User: Which surface of this DUF6978 family protein from Schleiferilactobacillus harbinensis does the minibinder cover?

Target: MNGAQYILHSYQGRRASKYSIHLRFSETHLYLIRLCINGSRHHNLDGTVVGVNDLHVYKHHEDTGDIESYAYSLDATPFSDIQGLSEALDKFMEYTINH

Starting binder: SDVTVDVDLTLNPDTGELHLTVIMKTSPKDLAEAMRKAKPKIVEKLKEQVEKEAAKNNNPDVKAMAEWVRRQ

Modelled complex:
Amino acid sequence: MNGAQYILHSYQGRRASKYSIHLRFSETHLYLIRLCINGSRHHNLDGTVVGVNDLHVYKHHEDTGDIESYAYSLDATPFSDIQGLSEALDKFMEYTINH
Amino acid sequence: SDVTVDVDLTLNPDTGELHLTVIMKTSPKDLAEAMRKAKPKIVEKLKEQVEKEAAKNNNPDVKAMAEWVRRQ
Repeated sequence: MNGAQYILHSYQGRRASKYSIHLRFSETHLYLIRLCINGSRHHNLDGTVVGVNDLHVYKHHEDTGDIESYAYSLDATPFSDIQGLSEALDKFMEYTINH
Repeated sequence: SDVTVDVDLTLNPDTGELHLTVIMKTSPKDLAEAMRKAKPKIVEKLKEQVEKEAAKNNNPDVKAMAEWVRRQ
């Protein structure tokens, strides 16, 4: 989309070990990708369950208008060994540039 | 040429709770440039707020973030 407005939002909770980062469109609130550390477990539609450290990838289904998210474990991602929000943010921004 | 980046930050110095919002007005093809422009603005905003608050109190989470900012 030409001239889009993107929001990159980072949250750190009262405990520094809990944080999240996401990228979304501003006007539609459509999420693109979200990193969660010490968040909630996620149950994917295919029956897999991912722990509290996960990466959510979003897909908008134009046919139905549904928004589908899928959560991945961090094992095969740059986020597998991060220590804190600042390192995570640095890697998240690089990740979105390359994907 | 038509890339704009605005950064807002809210930090609770008592709890260390933080919200950082980066608004990027750009085309999809220029998003990489917007992200690269965003990083120095993020560091600047963190420096303004986090170093100020770290000097006022002994919250270890705020102090740790201030140390990270100094390394950038």

Model: It covers a target strand, A4 to Q12, the following loop, and a helical face around M93 and I97. The binder's second strand pairs with that strand, and its helices cover the neighboring surface. All structures and outcomes here come from computation, not measurement.

User: What do H19D and L20I do?

Model: Predicted binding is about unchanged, so neither is kept. Both sit on the pairing strand. D19 retains the hydrogen bond to target H9 but loses contact with target Y11, while I20 meets target S10 as leucine does.

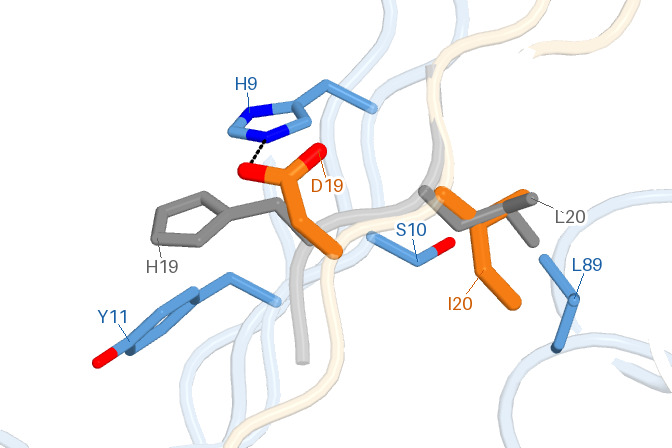
H19D and L20I beside target H9, S10, Y11 and L89, with old side chains gray, new ones orange and target residues blue. The close-ups each come from a single predicted structure, whose polar contacts are dashed; the text follows the consensus of the predictions, so the two can differ.

User: What about T21I with R36N?

Model: They make little predicted difference and are dropped. On the strand, I21 gains contact with target H9; on the first helix, the shorter N36 nearly loses target I97. These effects may cancel, or both may be minor.

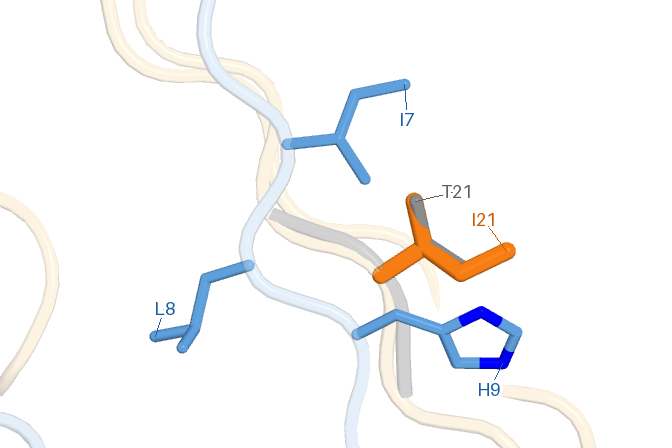
T21I near target I7, L8 and H9.

User: And H19E with D61R?

Model: This variant is predicted to bind better and becomes the working design. E19 keeps the bond to target H9 but loses Y11. On the second helix, D61 touches only target A16, whereas R61 also reaches Q12 and hydrogen-bonds to the backbone of G13 and R14. Arginine's length and hydrogen-bond donors plausibly suit that loop's carbonyls, though the trial doesn't separate the substitutions.

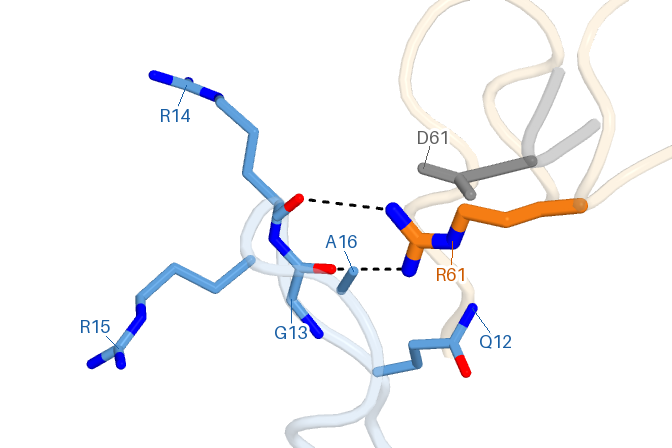
D61R beside the target stretch from Q12 to A16.

User: How do P13G, L20I and K37L fare?

Model: They give a better predicted binder, and all join the working design. Neither loop position 13 nor helix position 37 steadily touches the target. I20 keeps its backbone bond to target S10 but loses packing against S10 and L89. Meanwhile, binder E19, I23 and I42 gain target Y11, I7 and L89, respectively. The fit may shift subtly, but no single cause stands out.

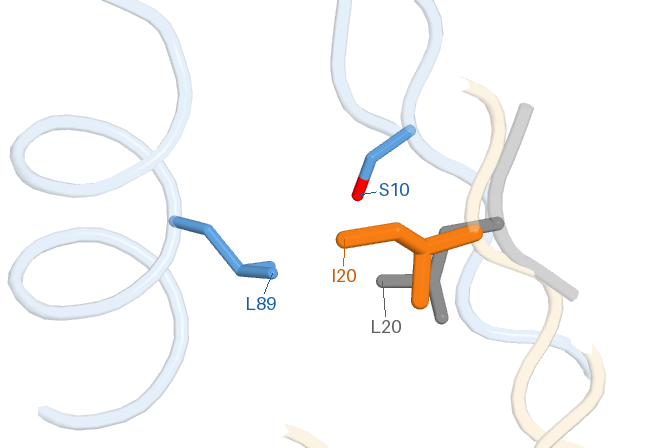
L20I with target S10 and L89.

User: What happens with I20L, V22I and L31R?

Model: The design is predicted to bind worse, so they are discarded. L20 regains packing on target S10 and L89, and I22 preserves the contacts with target L8. On the first helix, L31 rests against target Y6, which R31 only grazes. A charge may suit that aromatic contact poorly.

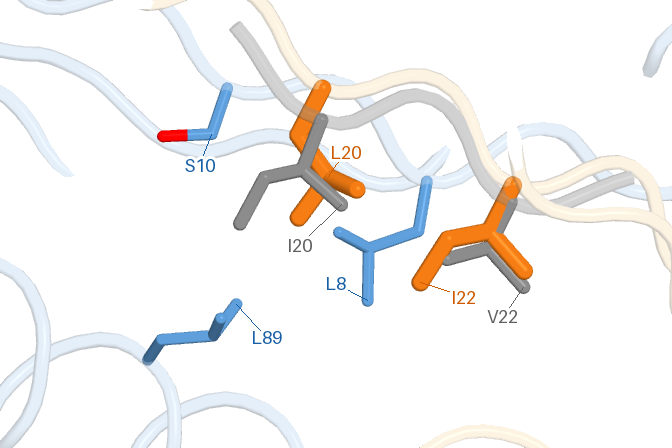
I20L and V22I near target L8, S10 and L89.

User: And L18I, E51A and A66L?

Model: Predicted binding holds level, and the working design stays. I18 keeps its backbone bond to target Q12 but loses the packing on L85. Helix positions 51 and 66 have no steady target contact before or after.

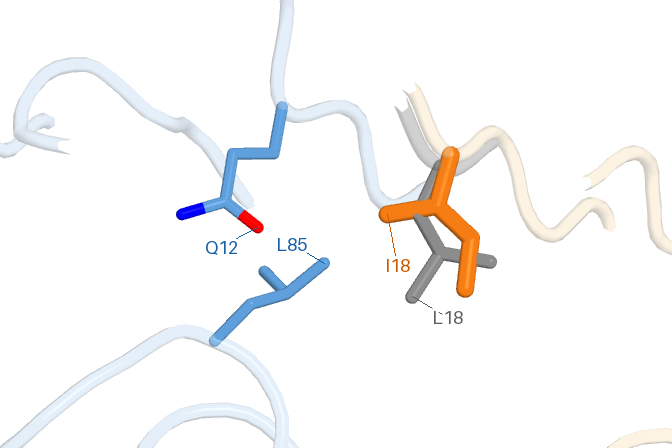
L18I with target Q12 and L85.

User: What if L18I comes with K63I?

Model: The prediction is about the same, and neither is adopted. I18 trades packing on target L85 for Q12, while position 63 stays off the interface. The L85 contact appears dispensable.

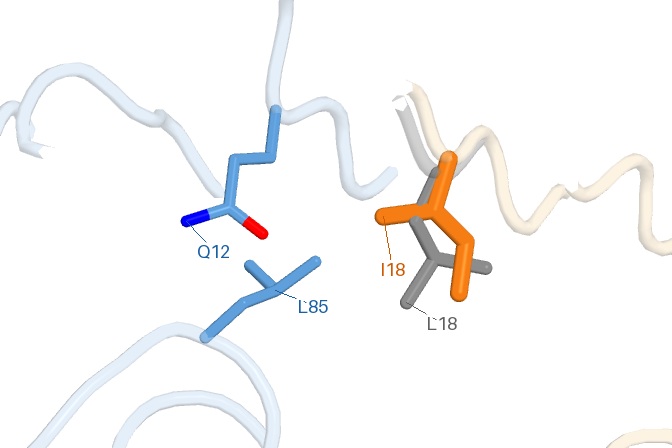
L18I alongside target Q12 and L85.

User: What do E17K, K25L and I42L give?

Model: A poorer predicted binder, which is set aside. The strand substitutions preserve their contacts, 17 with target G13 and R14, and 25 with Q5. However, K17 puts a positive charge beside that arginine. On the first helix, L42 keeps target L89 but loses M93. Either repulsion or looser packing could contribute.

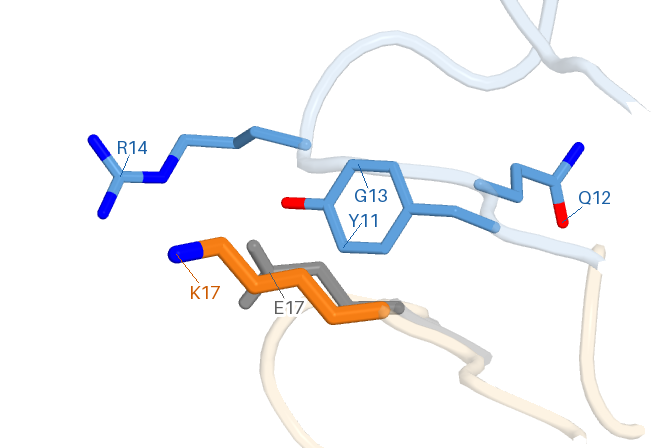
E17K beside target Y11, Q12, G13 and R14.

User: How about M24D, K25G and K39M?

Model: They are predicted to bind worse and are not kept. The strand slips: position 24 pairs with target A4 instead of Y6, and binder L18 with target S10 instead of Q12. G25 loses target Q5, and M39 exchanges a salt bridge to target D90 for packing on M93. Losing methionine's hydrophobic contact with Y6 may encourage the slip.

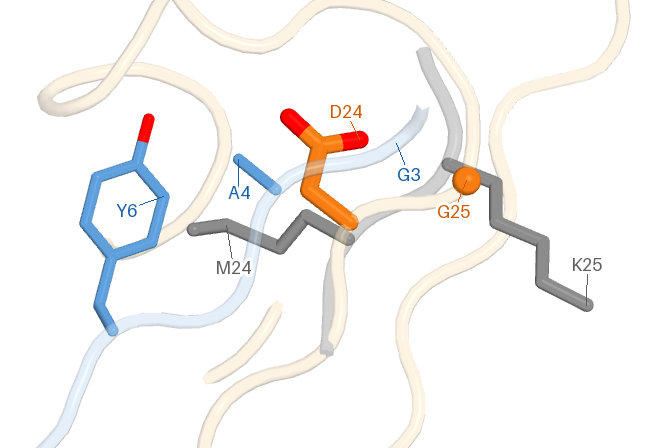
M24D and K25G near target G3, A4 and Y6, with the old binder laid onto the new pose.

User: And D14K with I23Y?

Model: Predicted binding scarcely moves, so both are left out. Loop position 14 has no steady target contact either way. Y23 keeps target I7 while losing Q5, suggesting this strand position has room for a ring.

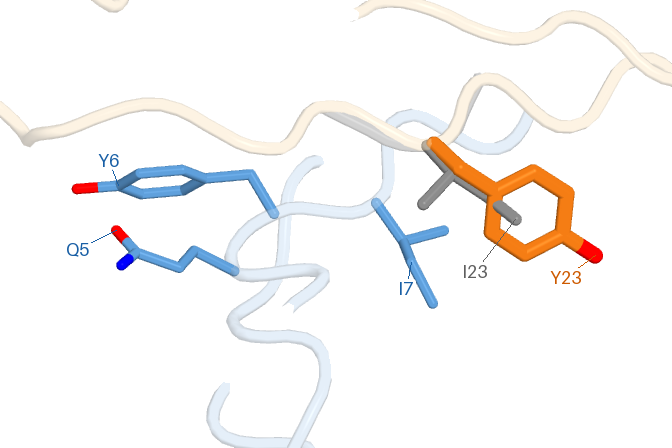
I23Y beside target Q5, Y6 and I7.

User: What comes of T15V, V22P and Q72H?

Model: The result is a far poorer predicted binder and is discarded. Loop position 15 still just brushes target R14, and terminal position 72 loses a marginal contact with D90. P22 retains packing and a backbone bond with target L8, but binder M35 and I42 lose target L23 and L89, respectively. Proline lacks a backbone NH and may strain the strand.

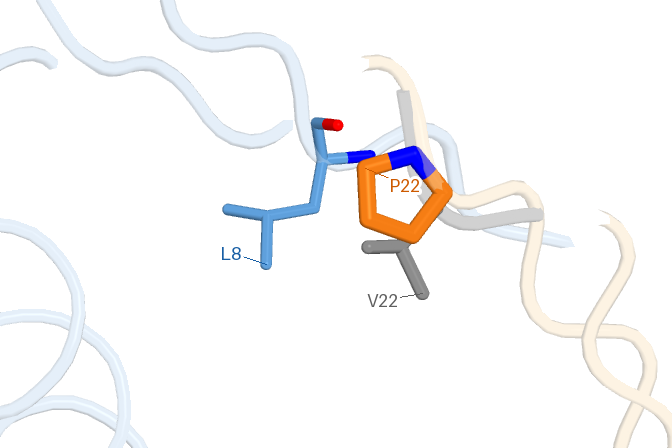
V22P against target L8.

User: What about E17D, L18M and R61K?

Model: This combination is predicted to bind far worse, leaving the working design in place. D17 swaps packing on target R14 for a bond to its backbone, and M18 preserves leucine's contacts. K61 still bonds to the target loop but loses Q12. Arginine's broader tip may matter, though such modest changes don't clearly explain so large a drop.

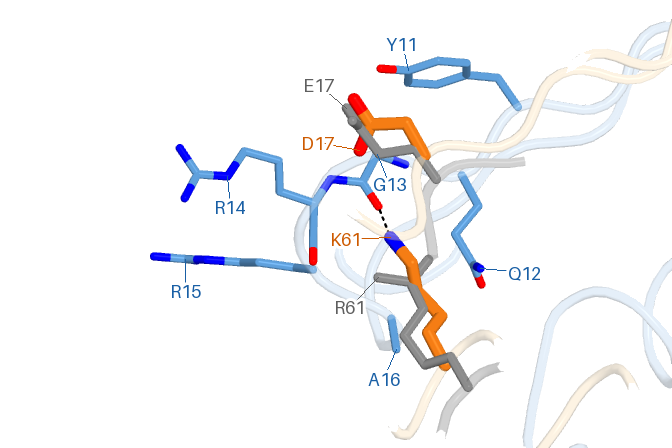
R61K and E17D along the target stretch from Y11 to A16.

User: And E17M, M24P and Q72L?

Model: They make a much poorer predicted binder and are dropped. P24 loses the backbone bond and packing with target Y6, touching A4 and Q5 instead. The strand slides, taking position 17 from target G13 and R14 to H9, and L72 has no steady contact. Proline probably disrupts the pairing.

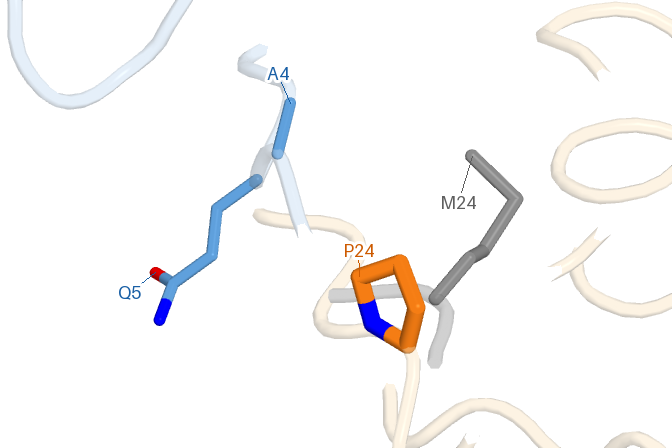
M24P near target A4 and Q5, with the old binder laid onto the new pose.

User: What do E19R and S27D do?

Model: Predicted binding is similar, and the working design stands. R19 keeps the bond to target H9 and packing on H9 and Y11, so the sign of this charge seems unimportant. Loop position 27 only skims the target's N-terminal end, before and after.

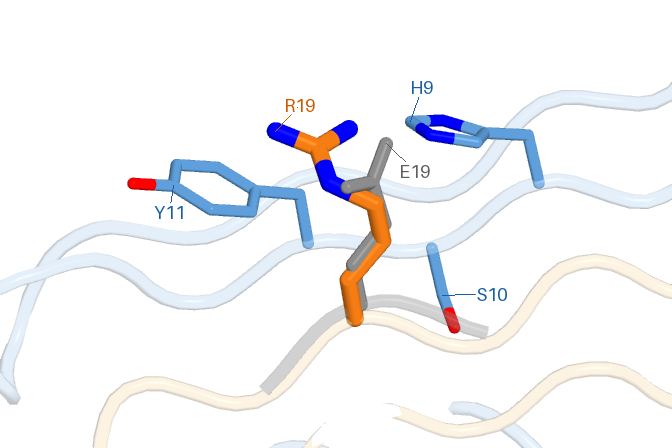
E19R with target H9, S10 and Y11.

User: How do T26L and W68H fare?

Model: The design is predicted to bind far worse, so neither stays. L26 retains the backbone bond to target A4 and packing on Y6. On the second helix, W68 lies against target S86 and D90, whereas H68 makes no steady contact. Losing the larger ring is the likelier cause, though it isn't isolated.

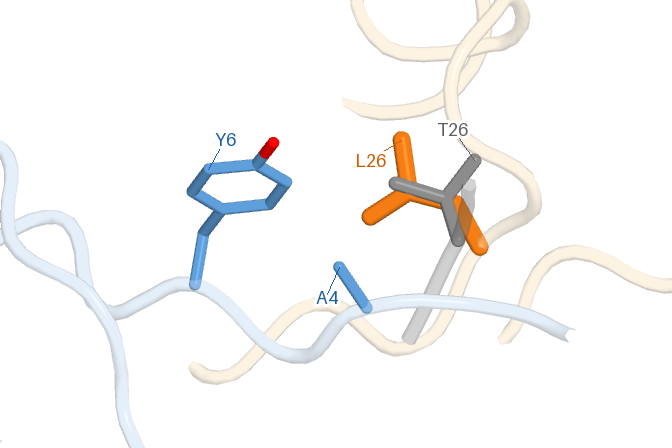
T26L beside target A4 and Y6.

User: And T15I with V22G?

Model: They leave predicted binding roughly unchanged and are not carried forward. Position 15 remains marginal to target R14. G22 loses packing on target L8 but keeps the backbone bond, suggesting that pairing matters more here than the side chain.

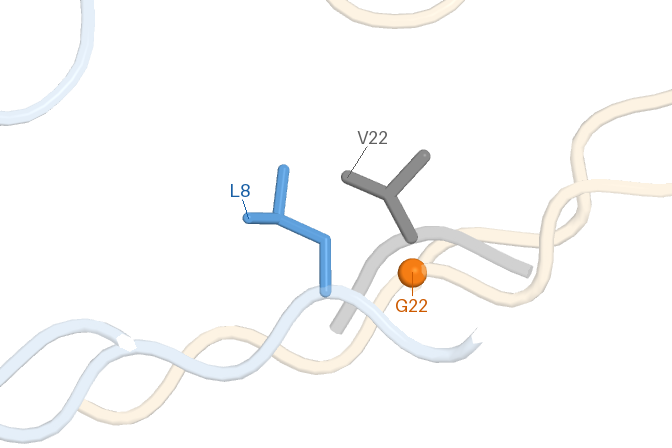
V22G beside target L8.

User: What about E19N, V22M and I23L?

Model: This is a far poorer predicted binder, and it is discarded. N19 keeps its bond to target H9 but loses packing on H9 and Y11, and binder L23 largely withdraws from target Q5 and I7. M22 still meets target L8, yet binder M35 and R36 lose target L23 and I97, respectively. The longer methionine may crowd the interface, although any of these substitutions could contribute.

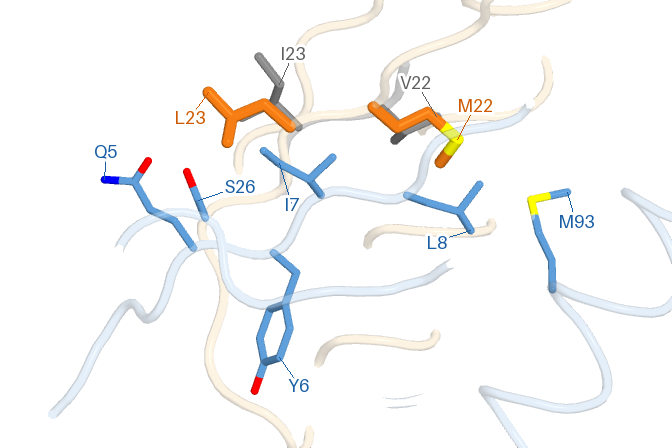
V22M and I23L near target Q5, Y6, I7, L8, S26 and M93.

User: Which design is best overall?

Model: The working design, carrying P13G, H19E, L20I, K37L and D61R. It is predicted to bind far better than the start, with a confidently modelled interface.

Final binder: SDVTVDVDLTLNGDTGELEITVIMKTSPKDLAEAMRLAKPKIVEKLKEQVEKEAAKNNNPRVKAMAEWVRRQ

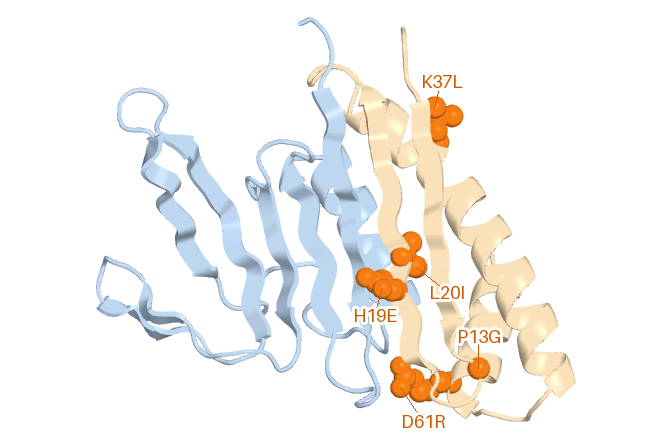
The final complex, with the target pale blue, the binder pale orange and side chains that differ from the start as orange spheres.

User: What does this target want from a binder?

Model: The predictions favor a strand whose positions 18, 20, 22, 24 and 26 pair with target Q12, S10, L8, Y6 and A4. They favor hydrophobic M24 and L31 against target Y6, and M35 and I42 against its helical face around M93. Binder K39 supplies a positive charge for target D90, R61 donates hydrogen bonds to the target loop, and W68 lays a large ring over target S86 and D90.

Binder positions 19 and 23 accept some variety, and 22 tolerates glycine. The predictions disfavor combinations containing strand prolines, a longer side chain at 22, charges at 24 or 31, lysine at 17 or 61, or a smaller ring at 68. Because substitutions come in groups, each individual preference remains an inference.